# Designing a minibinder for an RlpA-like double-psi beta-barrel protein

The target is an RlpA-like protein double-psi beta-barrel domain-containing protein from Agaricomycetes incertae sedis.

Target sequence: MVALTRFAALVSVFTVGSALATPASVVRRSYSGEGTLYEPGAGACGFNNHASDLVVAVSYDMFGAGNNPTNNPICGKEVTVSFQGKSVTAKVMDRCAACNVDDLDLSPGAFQQLADPSLERIAITWDFA

Starting binder: GRLSLAEQRRLAEEVRAEIARSGGERSDWRAVAERVAERVRDPERRARARRRLDAAIDDAERDPYYGARDPRIVRMIVQAVAR

Predicted structure:
């Protein structure tokens, strides 16, 4: 009369795979519009820009409403503008009253990196950098 | 069509002169914009410029950060006409 015991504990290590879903990639849409040549100056963002600066003006709709345009978060944002295989990066520094939603006014400095300035108007694609 | 860069520069000087002649008050901006729009010879471009100026001046009049002789008003008027 003696009870004897016991072997073996199988230790199963369950790895609980918590696959945290990776957020879906943010898909940024390219904009398509007209790029036009403009003379920079005192702009909505509160700077006085020059023709040689790499700057753009966006539509009023793209710029957005606010009390003080110099504080608009779009001010100073970079955009990459493309035309026929060429591209340039420029900063948003102004708004354009005559622009359709996706149009840009381009400084001469920015424009000349895409096309001959004598064209004055080109079909562009662009996106925020 | 669109104004050339040289035409935009000349228009900016004309807009500055119109503002100077107007007494330089914020209440004068609409009259200045209308006088500038009247100079656009092509009727379709003139009508577009007027619509753009009406909207842009309405917006600027509501913005307390635009000074009466704010140089940004010059750019705004030129852009409304230039396209």

All structures and binding effects described here are predicted by computation, not measured in a laboratory.

## Trial 1: L to P at position 5, Y to L at position 66

The binder's L5, in helix 1, packs against the target's L37, Y38 and E39, while its loop residue Y66 hydrogen-bonds to the target's R95. Predicted binding is greatly reduced, and no reliable pose emerges. Proline may distort the helix, and leucine lacks tyrosine's hydrogen-bonding hydroxyl. The starting design remains the current lead.

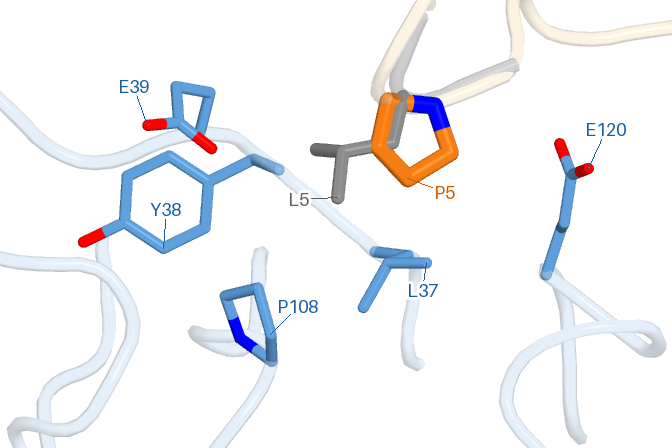
L to P at position 5 near target L37, Y38 and E39, with the old side chain gray, the new one orange and target residues blue. The close-ups each come from a single predicted structure, whose polar contacts are dashed; some don't hold up in repeat predictions, and the text doesn't count them.

## Trial 2: R to Q at position 9, R to A at position 83

The binder's R9, in helix 1, forms a salt bridge with the target's E39. Its terminal R83 pairs with the target's acidic E34, D103 and D105 and hydrogen-bonds to T36. These mutations are predicted to impair binding and are dropped. Q9 still hydrogen-bonds to E39, but A83 only rests against A98. Losing charge pairing at both sites is the likely cost.

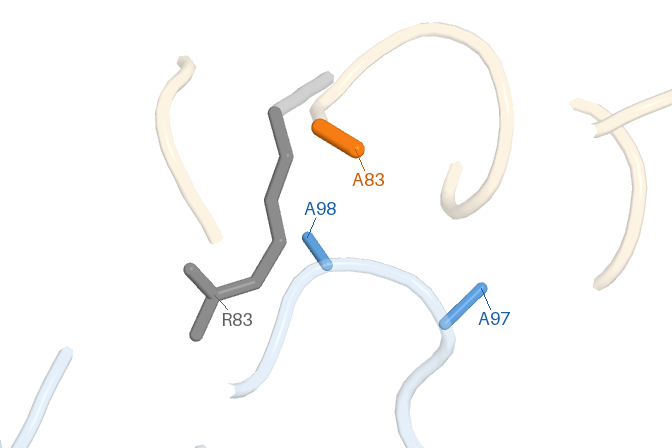
R to A at position 83, with target A97 and A98.

## Trial 3: Q to R at position 8, Q to F at position 79

In helix 1, Q8 hydrogen-bonds to the backbone of the target's L37. In helix 4, Q79 grazes target residues including Y38, C96 and D105. Predicted binding is sharply reduced, so the current lead stands. The variant has no dependable placement, perhaps because one or both larger side chains crowd the interface.

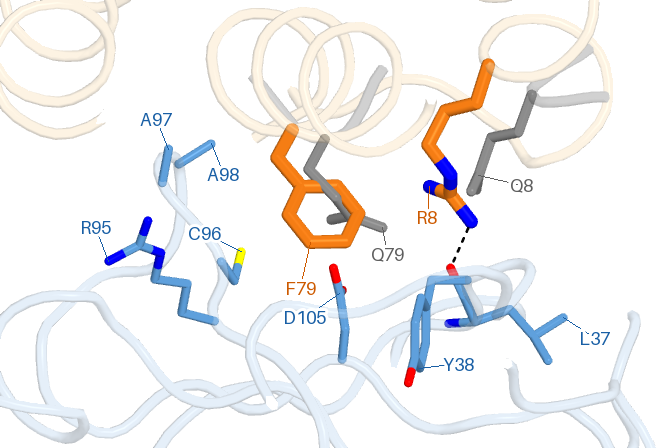
Q to R at position 8 and Q to F at position 79, with target L37, Y38, C96 and D105.

## Trial 4: R to L at position 9, R to Q at position 52

R9 pairs with the target's E39, and R52, in helix 3, lies against the target's A98. Predicted binding is reduced, and neither mutation is kept. L9 and Q52 touch the same partners, but leucine cannot form the salt bridge, which may explain the decline.

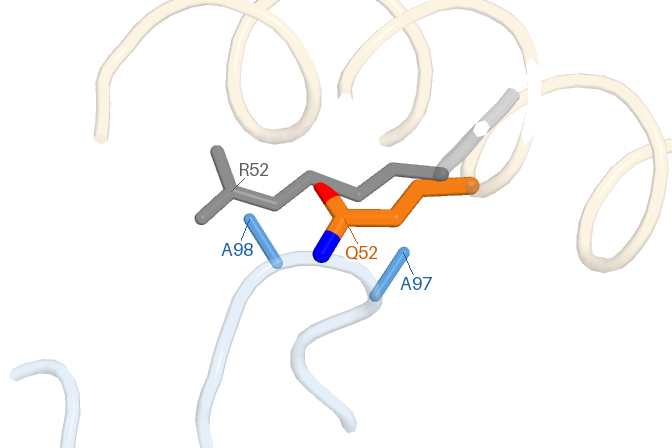
R to Q at position 52, with target A97 and A98.

## Trial 5: R to N at position 9, R to N at position 72

R9 again starts paired with the target's E39, while R72, in helix 4, packs along the target's A42 and G43. The pair is predicted to impair binding and is discarded. The pose is too uncertain to interpret, though asparagine lacks both arginine's reach and its charge.

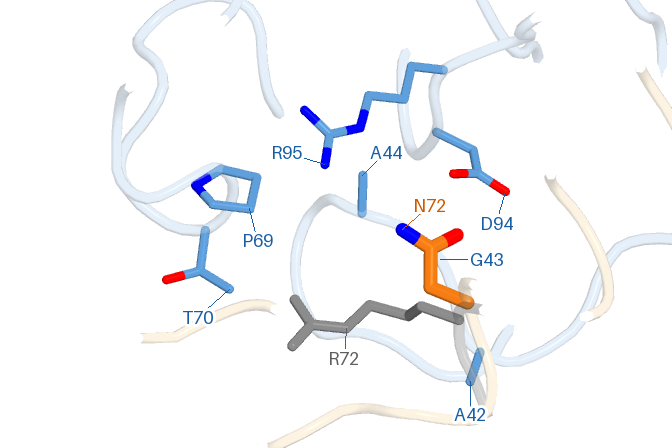
R to N at position 72, with target A42, G43 and A44.

## Trial 6: R to D at position 2, R to E at position 83

Near opposite ends of the binder, R2 and R83 both form salt bridges with the target's D105, and R83 also pairs with E34 and D103. Predicted binding is greatly reduced, leaving the current lead in place. No trustworthy pose is found. The new carboxylates are probably repelled by this acidic patch.

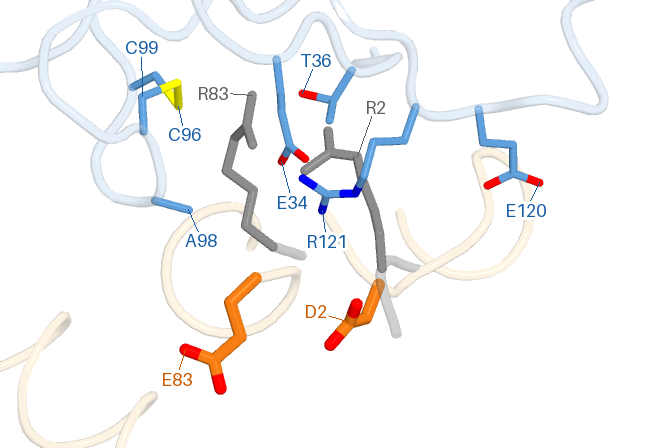
R to D at position 2 and R to E at position 83, with target E34, T36, E120 and R121.

## Trial 7: L to F at position 5, R to E at position 52

L5 sits against the target's L37, Y38 and E39, and R52 against its A98. This variant is predicted to impair binding and is set aside. F5 keeps those contacts, reaches P108 and makes a backbone hydrogen bond to E120, but E52 has no lasting target contact. Glutamate may suit the nonpolar A98 poorly, although the ring could also be responsible.

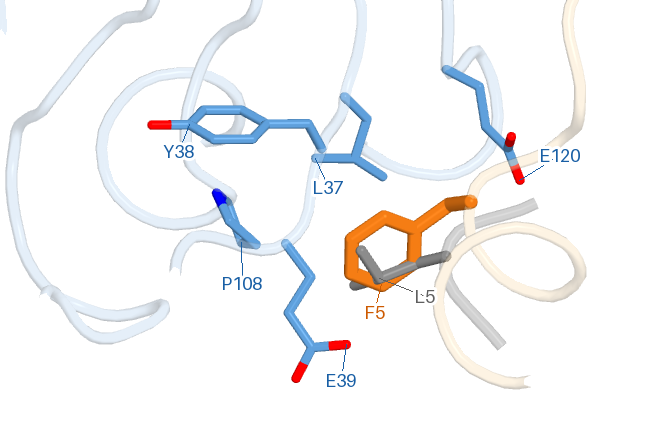
L to F at position 5, with target L37, Y38, E39, P108 and E120.

## Trial 8: A to V at position 49, D to E at position 59

Both residues lie in helix 3. A49 makes no steady target contact, while D59 packs on the target's Y60 and forms a salt bridge with R95. Predicted binding is improved, and this variant becomes the current lead.

V49 stays off the target, and E59 keeps the salt bridge without the Y60 contact. Elsewhere, the binder's Q8 and D63 gain hydrogen bonds to the backbones of the target's E39 and N68. Glutamate's extra length may let the binder settle more comfortably, but valine could contribute indirectly.

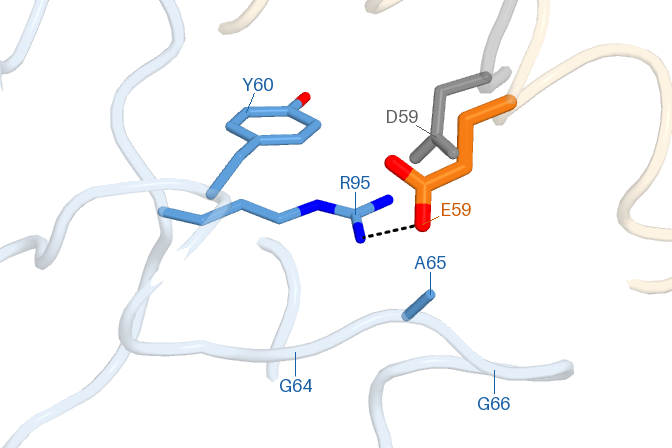
D to E at position 59, with target Y60 and R95.

## Trial 9: A to I at position 12, A to G at position 33

Neither A12, in helix 1, nor A33, in helix 2, consistently touches the target. The mutations are predicted to improve binding, and both are carried forward. I12 now packs against the target's E39, while G33 makes no contact. Isoleucine plausibly covers the nonpolar stem of that glutamate, though its effect is not isolated.

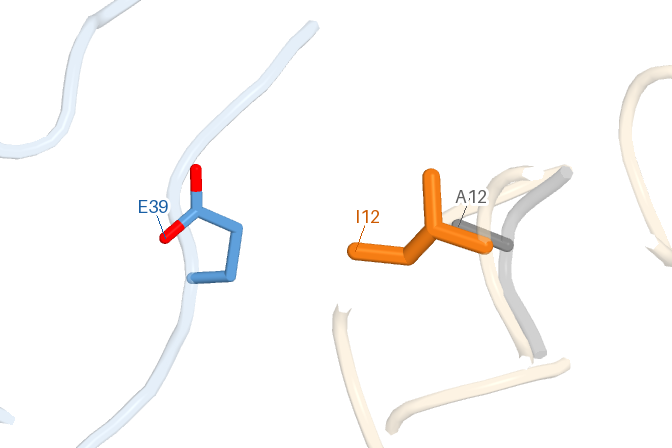
A to I at position 12, with target E39.

## Trial 10: R to M at position 9, Y to A at position 65

R9 supplies the salt bridge to the target's E39, and the loop residue Y65 leans on the target's N68. Predicted binding is strongly reduced, and the current lead is retained. M9 and A65 still touch these partners, but without the charge or the broad ring. Either loss could matter.

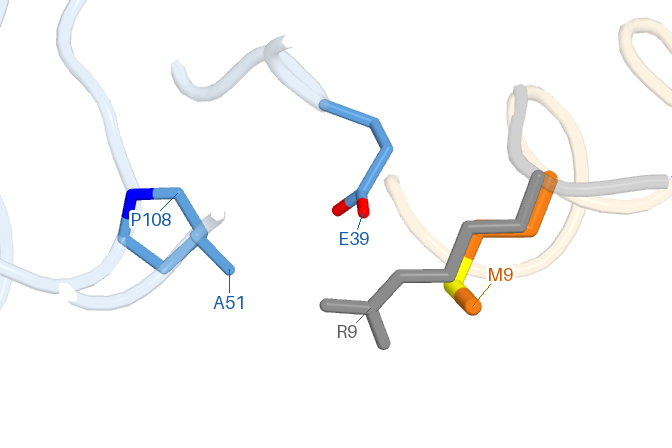
R to M at position 9, with target E39, A51 and P108.

## Trial 11: A to V at position 80

A80, in helix 4, only brushes the target's A98. This mutation alone is predicted to impair binding and is not kept. V80 makes no steady target contact, and the binder's R52, Y66 and R72 lose their packing on the target's A97, P69 and A44, respectively. The branched side chain may shift how the helix sits.

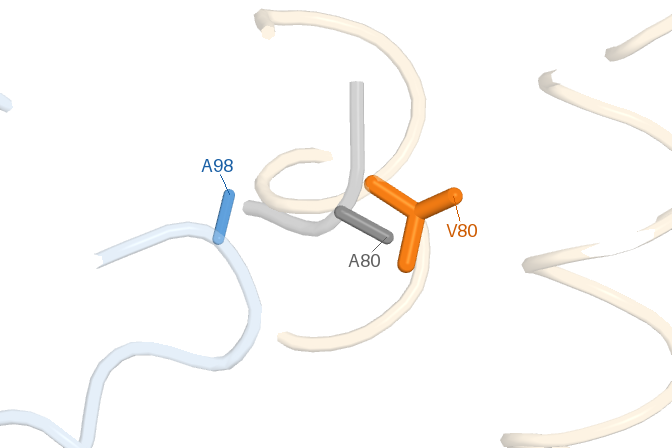
A to V at position 80, with target A98.

## Trial 12: R to E at position 16, Y to H at position 65

R16, in helix 1, has no regular target partner, and Y65 packs on the target's N68. Predicted binding is improved, giving a new current lead. H65 packs against both N67 and N68 and hydrogen-bonds to the N67 backbone, while E16 stays clear. Histidine's compact, polar ring seems suited to this asparagine loop, although the charge reversal may also help.

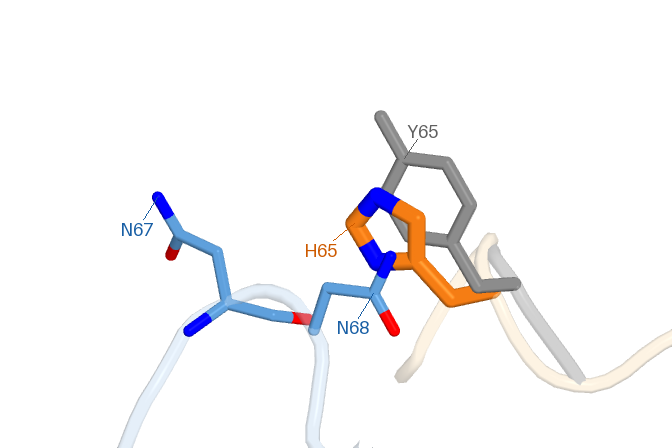
Y to H at position 65, with target N67 and N68.

## Trial 13: H to L at position 65, Y to E at position 66

H65 engages the target's N67 and N68, while Y66 packs on its P69 and hydrogen-bonds to R95. Replacing both is predicted to impair binding, so the rings stay. Neither L65 nor E66 holds a target contact, even though glutamate could in principle pair with R95. Shape probably matters here as well as charge.

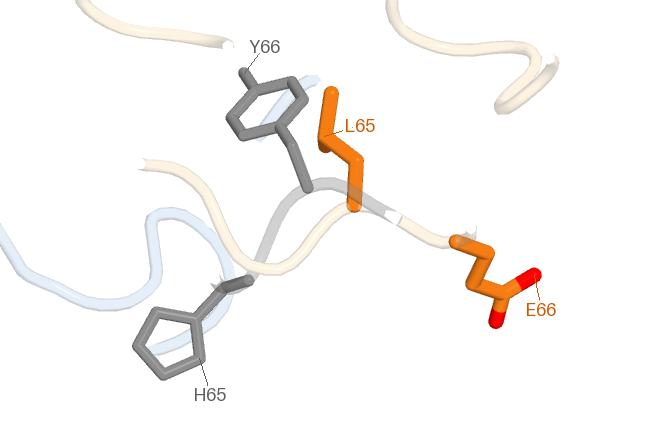
H to L at position 65 and Y to E at position 66, with no target residue close enough to be drawn.

## Trial 14: Q to N at position 8, R to L at position 52

Q8 hydrogen-bonds to the backbone of the target's L37, and R52 rests on its A98. Predicted binding is greatly reduced, and both mutations are dropped. No credible pose results. Asparagine may be too short to reach L37, but the effect of leucine cannot be separated out.

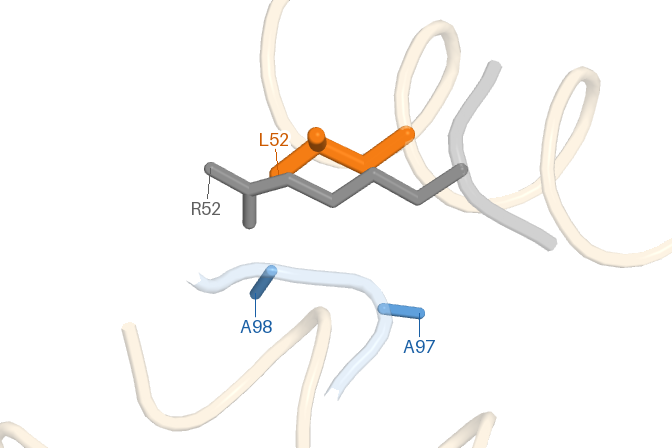
R to L at position 52, with target A97 and A98.

## Trial 15: R to H at position 9, P to F at position 71

R9 pairs with the target's E39, and P71, in helix 4, touches the target's A42. The variant is predicted to impair binding severely and is discarded. F71 still meets A42, but H9 scarcely reaches E39. The binder's R75 and Q79 also lose hydrogen bonds to the target's P40 backbone and D94. Shorter and mostly neutral, histidine is probably a poor substitute for arginine here.

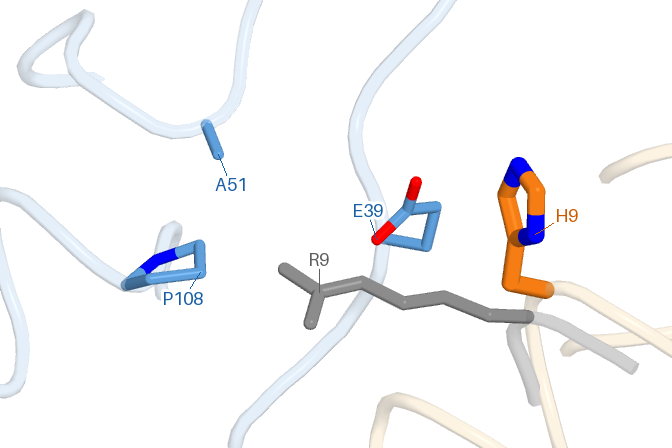
R to H at position 9, with target E39, A51 and P108.

## Trial 16: R to I at position 52

R52 packs on the target's A98 without forming a salt bridge. Predicted binding is improved, and this single mutation joins the current lead. I52 covers both A97 and A98, suggesting that a compact hydrophobic side chain suits their methyl groups. The similar leucine in trial 14 came with a mutation at position 8, which may have masked any benefit.

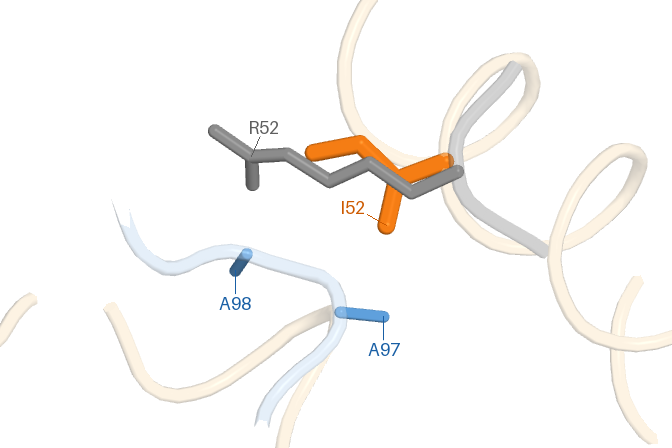
R to I at position 52, with target A97 and A98.

## Trial 17: E to Y at position 59, R to Y at position 83

E59 packs on the target's Y60 and pairs with R95, while R83 pairs with the target's E34, D103 and D105. Predicted binding is reduced, and the current lead is unchanged. Y59 keeps only the Y60 contact, and Y83 only packs on A98. Aromatic packing apparently does not make up for the lost salt bridges.

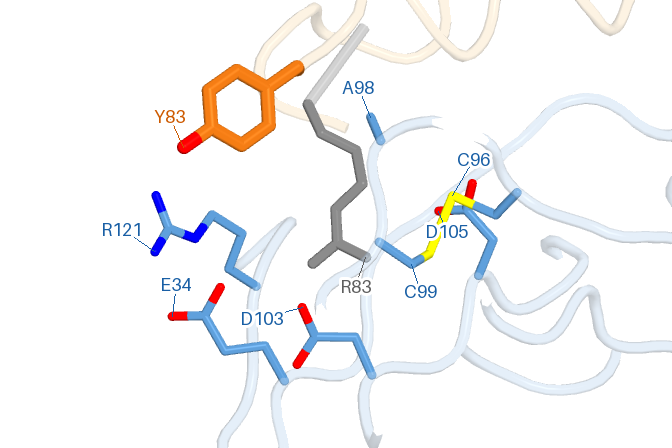
R to Y at position 83, with target E34, A98, D103 and D105.

## What the target wants from a binder

The best design comes from trial 16 and carries I12, E16, G33, V49, I52, E59 and H65. Its predicted binding is greatly improved over the start, and its interface is modelled with confidence.

Final binder: GRLSLAEQRRLIEEVEAEIARSGGERSDWRAVGERVAERVRDPERRARVRRILDAAIDEAERDPHYGARDPRIVRMIVQAVAR

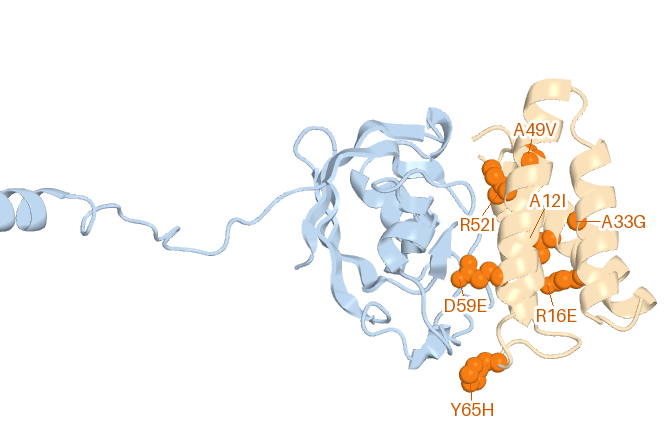
The final complex, with the target pale blue, the binder pale orange and side chains that differ from the start as orange spheres.

The predictions favor complementary charges: the binder's R9 against the target's E39, R83 against E34, D103 and D105, and E59 against R95. Every variant that gives up one of these charges fares worse, though each also carries a second mutation.

They also favor hydrophobic packing, with the binder's L5 on the target's Y38, E39 and P108, I12 on E39, and I52 on A97 and A98. Among the retained mutations, only isoleucine at position 52 is tested alone. Polar rings suit the binder's loop, where H65 meets the target's N68 and Y66 meets P69 and R95.

The final model also has hydrogen bonds from the binder's Q8 to the target's L37 backbone, R75 to the E39 and P40 backbone, and Q79 to D94. The binder's P71 and R72 lie along the target's A42 to A44 loop.

The predictions argue against valine at binder position 80. Less directly, they discourage proline at position 5, replacing glutamine at 8, removing both loop rings, and placing acidic residues opposite the target's acidic patch.